Target, a MerR family transcriptional regulator from Actinomycetota: MGEGPATAEETFQIGEVAERVGLSLRTIRHYDEVALVEPSARSAGGFRLYTGRDIDRLAFVKQLKPLDFRIEEMRDLLGTLDQLASTDDPELISSLGDHLEGFVLLAQQRCEALQDQLTIAERVAAALRAELRRARTAST

Starting antibody Fv, with heavy (HC) and light (LC) chains each numbered sequentially: VH: QVQLVQSGAEVKKPGASVKVSCKASGYNVTGYNYHWVRQAPGQGLEWMGRIYFARGNTKYAPRLQDRVTMTRDTSTSTVYMELSSLRSEDTAVYYCAREYFFNIDYWGQGTTVTVSS VL: DVVMTQSPLSLPVTLGQPASISCKSSQSPVEVEGATAPNWFQQRPGQSPRRLIYWTDIRSSGVPDRFSGSGSGTDFTLKISRVEAEDVGVYYCMQGTDEQYTFGQGTRLEIK

The two are predicted to dock like this:
């Protein structure tokens, strides 16, 4: 007798997944279509069925969106992390670590670009506030 | 299904050591960090350290680093926490917890360790 | 070192009323390598902690939608829109860094 009966893993349809993660239905479907994050199963009617693990992968990908990674870069990153999680080979671990270090550098560069954009946006916001103050004061 | 099953309650005398186990099942254990967190009676949660299962490298809370050792056994998918030179203030419930994609997601049932004369 | 400061530490709430718990990190993710978005945990009496919220605002599986998380920078909030009897327990926020993981002091929620 093997392990007890296989427990059906709880699954969720795309509508609930979108609500929980805060991604659009279109985005989640797109990620499936490009094999970035695929549902673990499909219902008899063909609906996408996501597990909690699939949702956690979507949640992680969502965190990458502000860094403006391309789909191929995100797939490569997830694949690198998956391989690191599954291997004991020291040489493979070393090469995957080097590859992951490239993503660390890319993320740092994207953070710097975002900081530059934030600085620009803050200047514009301040200018708009000043213009509002001038408009209200001048009408006195 | 992800499960973290810990070893049973322990009663120890001051100066002894205790080794608590946490067996992981229902997934491939190698790509995760495992944390140990303790909770003294009526108190909050205190982080003790973590171990990355695949390579066995560890990081310990500075307050405990001289007394704590975390190891793992790849053949049994089990992580261990050993705390030496026990004192009465080490009386607590000890939890193992798994980290997935930078977030702690599952907790073991806890192991009560009582240190008394 | 990162310190997570929760307020209030004791939160008596009338059944059906909203509850709000604040958690403040002493350092921002920009200042500390590896600082993660907060997790929120619930510990019911006599039980292990369970995760309610991760990545600041994402609910874990099986967590009712009356729980929500929010925040940015160093200021984070857990809200319960209508407190139920089963919500009694202690709530912890947590943030990790490369050096350590830090829990808030805990907020004990009780029904009045």

All structures and binding changes here are computed predictions, and none has been confirmed by measurement.

## Trial 1: HC T30→L

HC T30, in CDR-H1, hydrogen-bonds to the backbone of target A85. Is HC T30→L predicted to compromise binding relative to the starting design?

Prediction: No, it is a large improvement and becomes the running best. Leucine gives up the hydrogen bond and rests against target S86, while HC A54 gains contact with target S86 and T87. The benefit may come from this neighboring fit as much as from leucine itself.

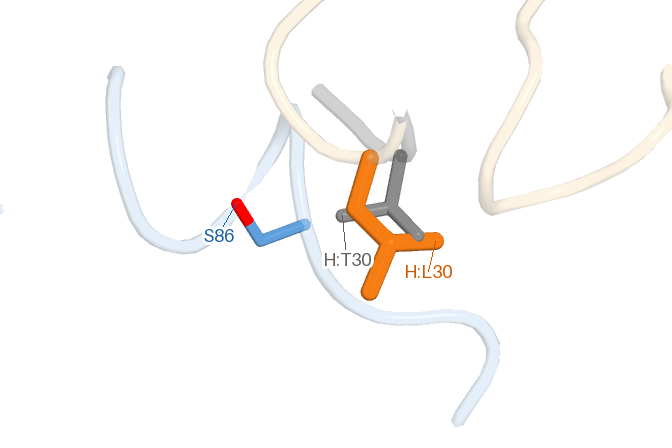
HC T30→L beside target S86, with the old binder overlaid on the new pose, the old side chain gray, the new one orange and the target blue. Dashes in these pictures mark polar contacts in a single prediction; only those that persist from model to model count as bonds in the text.

## Trial 2: HC F101→S, HC D105→L, LC R59→L

In CDR-H3, HC F101 lies against target R57, F60, L78 and L81, and HC D105 sits near the like-charged target D56. LC R59, in CDR-L2, makes a backbone hydrogen bond with target R20. Is the expected effect of HC F101→S, HC D105→L and LC R59→L on affinity enhancing, neutral or detrimental?

Prediction: Strongly detrimental, so the running best stands. The variant has no reliable modelled pose from which to read contacts. Taking a large nonpolar group off a hydrophobic patch is a plausible cause, but the three substitutions cannot be separated.

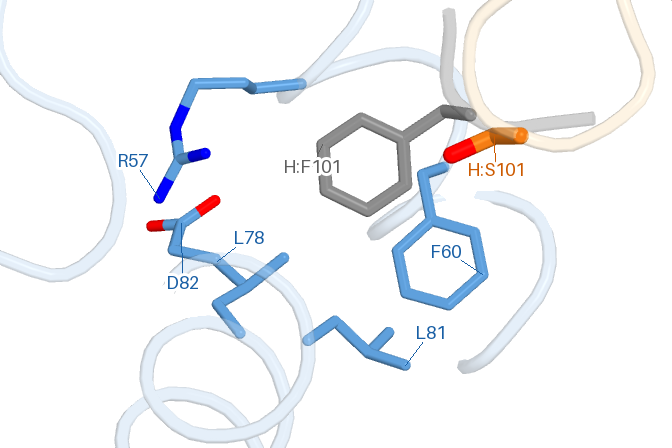
HC F101→S, overlaid on the earlier design's pose, with target R57, F60, L78, L81 and D82.

## Trial 3: HC L30→T, HC N57→A, HC F101→L

HC L30 touches target S86, HC N57 in CDR-H2 has no steady partner, and HC F101 covers target R57, F60, L78 and L81. Would a variant with HC L30→T, N57→A and F101→L be expected to bind better or worse than the running best?

Prediction: Better, and all three substitutions carry forward. HC L101 keeps target R57 and F60, HC T30 and A57 make no lasting contact, and HC R55 now meets target D88. Leucine may fit the patch more comfortably, though this trial alone cannot assign credit.

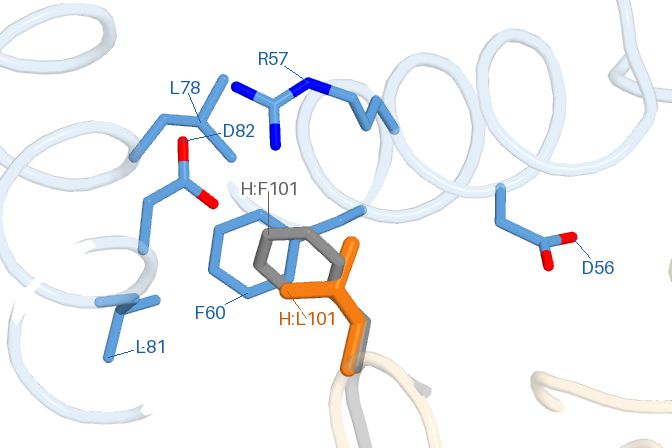
HC F101→L among target D56, R57, F60, L78, L81 and D82.

## Trial 4: HC Y100→N

HC Y100, in CDR-H3, hydrogen-bonds to target R53 and R57 and packs against both, as well as target D56. Is HC Y100→N a predicted gain, loss or wash?

Prediction: A large loss, and tyrosine stays. Asparagine offers only a hydrogen bond to target D56. HC Y32, A54 and L101 also lose their contacts with target R53, S86 and F60, respectively, suggesting that the ring helps seat the surrounding loops.

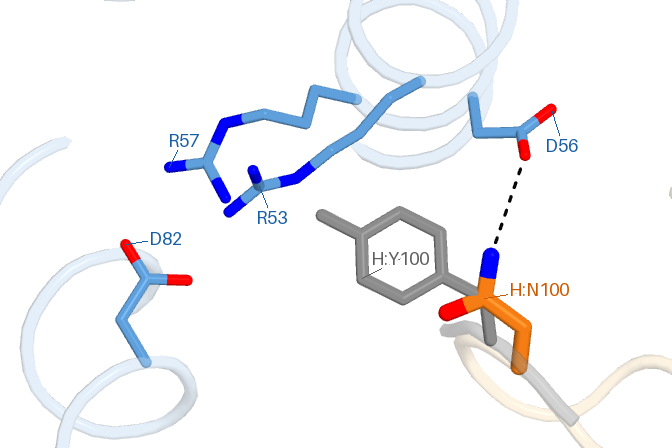
HC Y100→N with target R53, D56, R57 and D82.

## Trial 5: HC Y32→S, HC A54→Y, HC Y100→D

HC Y32 in CDR-H1 hydrogen-bonds to target R53, HC A54 in CDR-H2 touches target S86, and HC Y100 engages target R53, D56 and R57. What binding outcome is expected from HC Y32→S, A54→Y and Y100→D?

Prediction: Likely impaired, leaving the running best unchanged. HC S32 only grazes target A85, and HC D100 only grazes target R53. HC Y54 rests on target S86 and T87, and HC Y27 and N28 pick up target E9 and R53, respectively, but HC R55 loses target D88. The new contacts probably cannot make up for the two original tyrosines.

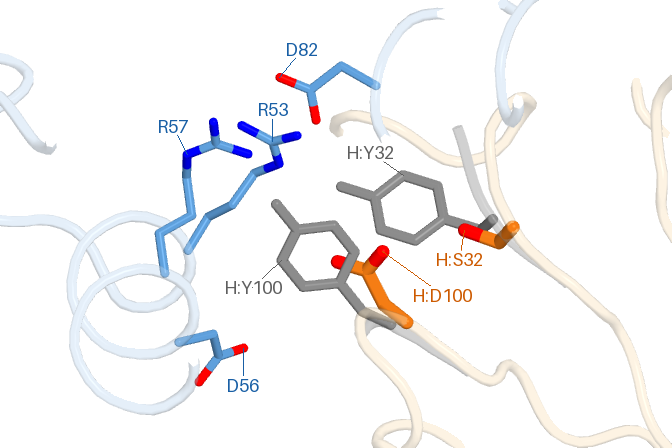
HC Y100→D and HC Y32→S with target R53, D56, R57 and D82.

## Trial 6: HC Y52→I

HC Y52, in CDR-H2, has no consistent contact with the target. Does HC Y52→I disrupt the modelled association?

Prediction: No, association is promoted, and this variant becomes the running best. Isoleucine has no steady target partner either, so its contacts do not explain the gain.

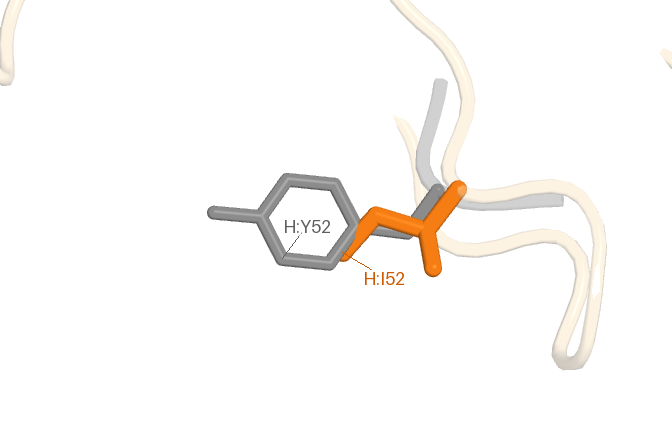
HC Y52→I, with no target residue near enough to be drawn.

## Trial 7: HC T30→W, HC A54→Y, HC F102→I

HC T30 brushes target A85 and S86, HC A54 sits against target S86 and T87, and HC F102 in CDR-H3 presses on target F60 and L81. Do HC T30→W, A54→Y and F102→I compromise predicted binding?

Prediction: Yes, severely, and none is kept. HC W30 scarcely reaches target A85, HC Y54 lies on target L84 and A85, and HC I102 holds no steady contact. HC R55 loses its hydrogen bond to the backbone of target L84, and HC L101 leaves target R57. Lost aromatic packing and added bulk could both contribute.

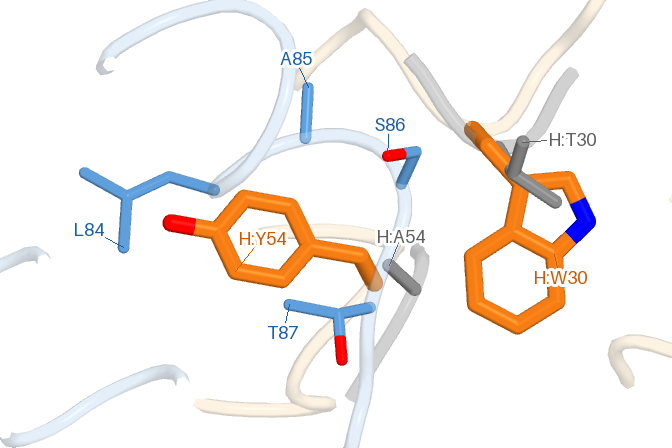
HC A54→Y and HC T30→W beside target L84, A85, S86 and T87.

## Trial 8: HC A54→S

HC A54 nestles against target S86 and T87. Is HC A54→S enhancing, neutral or detrimental for computed affinity?

Prediction: Neutral, so alanine stays. Serine still touches target S86 and adds hydrogen bonds to the backbone of target A85 and T87. These may only repay the cost of stripping water from its hydroxyl.

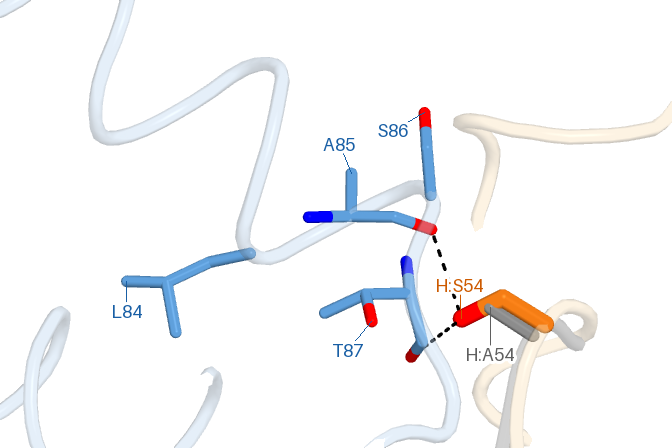
HC A54→S beside target L84, A85, S86 and T87.

## Trial 9: HC L101→F

HC L101 contacts target R57 and F60. Would the HC L101→F variant be expected to bind better or worse than the running best?

Prediction: Worse, and leucine is retained. Phenylalanine reaches target F60, L78 and L81 but gives up target R57. This isolated reversal suggests that leucine helped in trial 3, perhaps because its smaller, branched side chain fits better than a rigid ring.

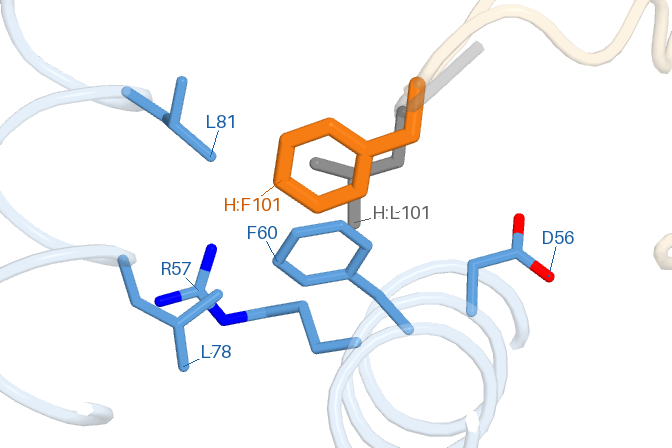
HC L101→F among target D56, R57, F60, L78 and L81.

## Trial 10: LC Y54→W

The framework residue LC Y54 hydrogen-bonds to target D56 and lies against target D56 and A59. Is LC Y54→W a predicted gain, loss or wash?

Prediction: A loss, so it is set aside. Tryptophan preserves the packing but not the hydrogen bond, and LC W55 loses target A59. The missing hydroxyl probably matters, and the larger ring may displace its neighbor.

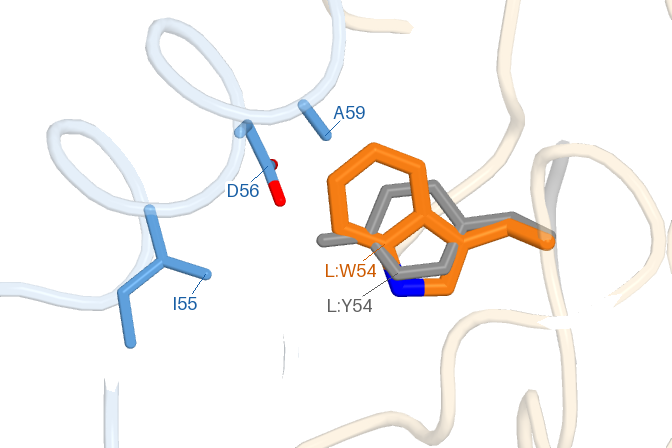
LC Y54→W with target I55, D56 and A59.

## Trial 11: LC R59→K

LC R59 makes only glancing contact with target E19 and R20. What is the expected binding outcome of LC R59→K?

Prediction: Likely comparable to the running best, which is retained. Lysine just brushes target R20. Keeping the positive charge at such a lightly engaged position presumably changes little.

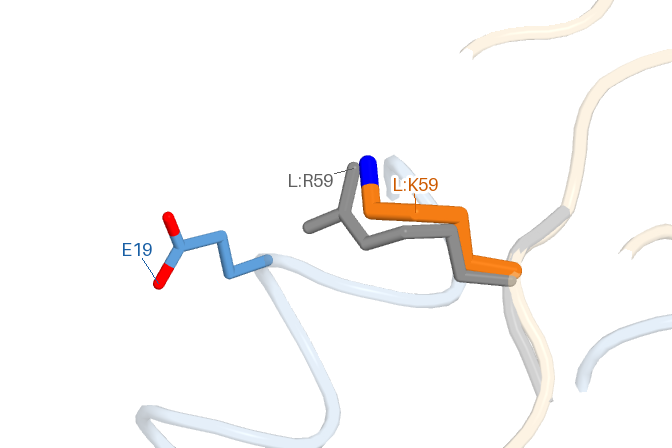
LC R59→K near target E19.

## Trial 12: LC Y54→K

LC Y54 combines a hydrogen bond to target D56 with packing against target D56 and A59. Does LC Y54→K disrupt the modelled association?

Prediction: Yes, association is weakened, and tyrosine stays. Lysine forms a salt bridge with target D56 but loses the packing. Together with trial 10, this suggests that the site favors both a ring and a polar partner for the aspartate.

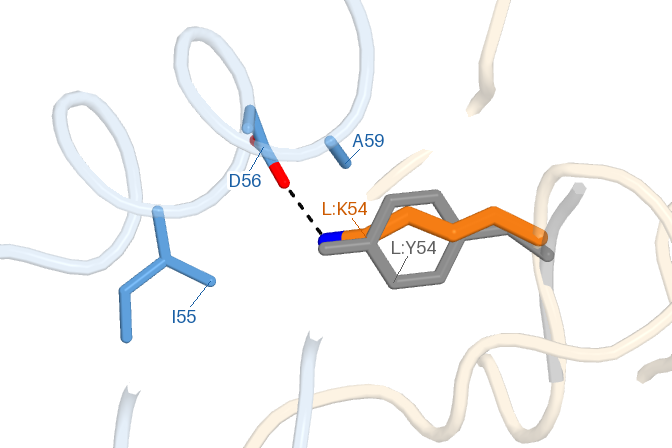
LC Y54→K with target I55, D56 and A59.

## Trial 13: HC G31→E

HC G31, in CDR-H1, lightly touches target A85 and S86. Does HC G31→E compromise predicted binding relative to the running best?

Prediction: No, it roughly matches it and is not carried forward. Glutamate lies against target R53 and forms a salt bridge with it. Desolvating the charges or losing glycine's backbone freedom may cancel the benefit.

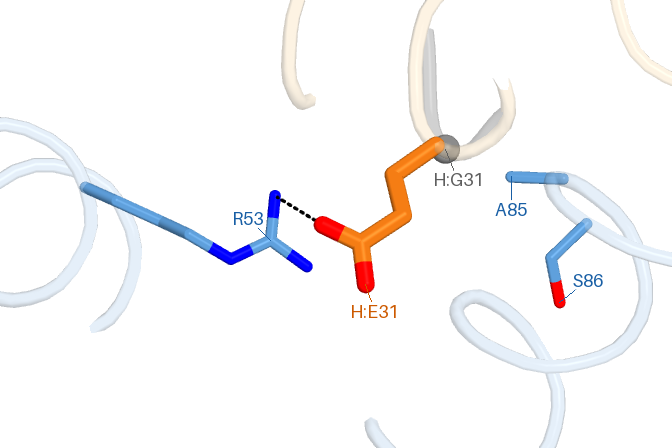
HC G31→E with target R53, A85 and S86.

## Trial 14: HC T30→H, LC W55→S, LC R59→W

HC T30 grazes target A85 and S86, LC W55 in CDR-L2 covers target A59, F60 and Q63, and LC R59 skims target E19 and R20. Is the expected effect of HC T30→H, LC W55→S and LC R59→W on affinity enhancing, neutral or detrimental?

Prediction: Strongly detrimental, and the running best stands. HC H30 hardly meets target S86, LC S55 hydrogen-bonds to target Q63, and LC W59 gains packing and a backbone hydrogen bond with target R20. LC Y54 loses target A59. Removing the broad ring of LC W55 is a likely cause, though it is not tested alone.

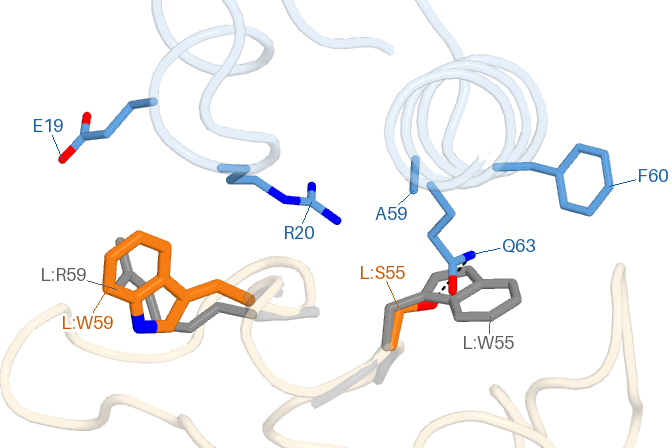
LC W55→S and LC R59→W with target E19, R20, A59, F60 and Q63.

## The overall best

The best design comes from trial 6. It differs from the start by HC Y52→I, N57→A and F101→L, and it is predicted to bind far better, with a confidently modelled interface.

Final sequence: VH: QVQLVQSGAEVKKPGASVKVSCKASGYNVTGYNYHWVRQAPGQGLEWMGRIIFARGATKYAPRLQDRVTMTRDTSTSTVYMELSSLRSEDTAVYYCAREYLFNIDYWGQGTTVTVSS VL: DVVMTQSPLSLPVTLGQPASISCKSSQSPVEVEGATAPNWFQQRPGQSPRRLIYWTDIRSSGVPDRFSGSGSGTDFTLKISRVEAEDVGVYYCMQGTDEQYTFGQGTRLEIK

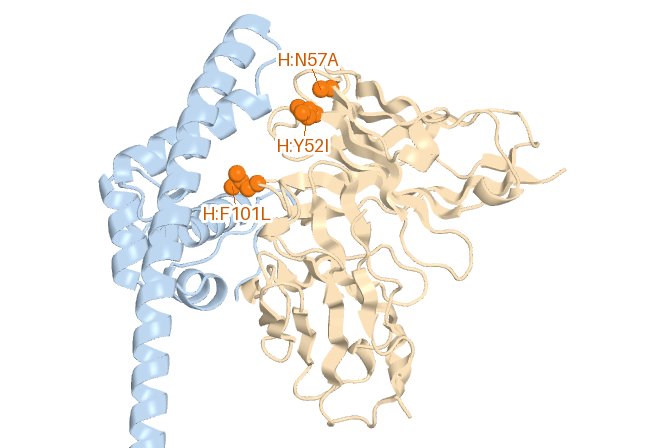
The final complex, with the target pale blue, the binder pale orange and the side chains that differ from the start as orange spheres.

## What this target wants

The predictions favor a binder centered on the target helix that carries R53, D56, R57, A59 and F60. Single substitutions support tyrosine at HC 100 and LC 54, where it supplies both packing and hydrogen bonds, and leucine over phenylalanine at HC 101. The aromatic HC F102 and LC W55 against target F60, and HC Y32 bonded to target R53, also appear worth keeping, though that evidence comes from combined substitutions. LC R51 adds a salt bridge to target D56 but is never varied.

Beside target S86 and T87, a small alanine or serine suffices at HC 54. Isoleucine is favored over tyrosine at HC 52 despite making no steady target contact.

The predictions argue against trading the central aromatic residues for small polar or charged ones, and against tryptophan at LC 54. Extra hydrogen bonds at HC 54 or a salt bridge at HC 31 bring no clear predicted gain in binding.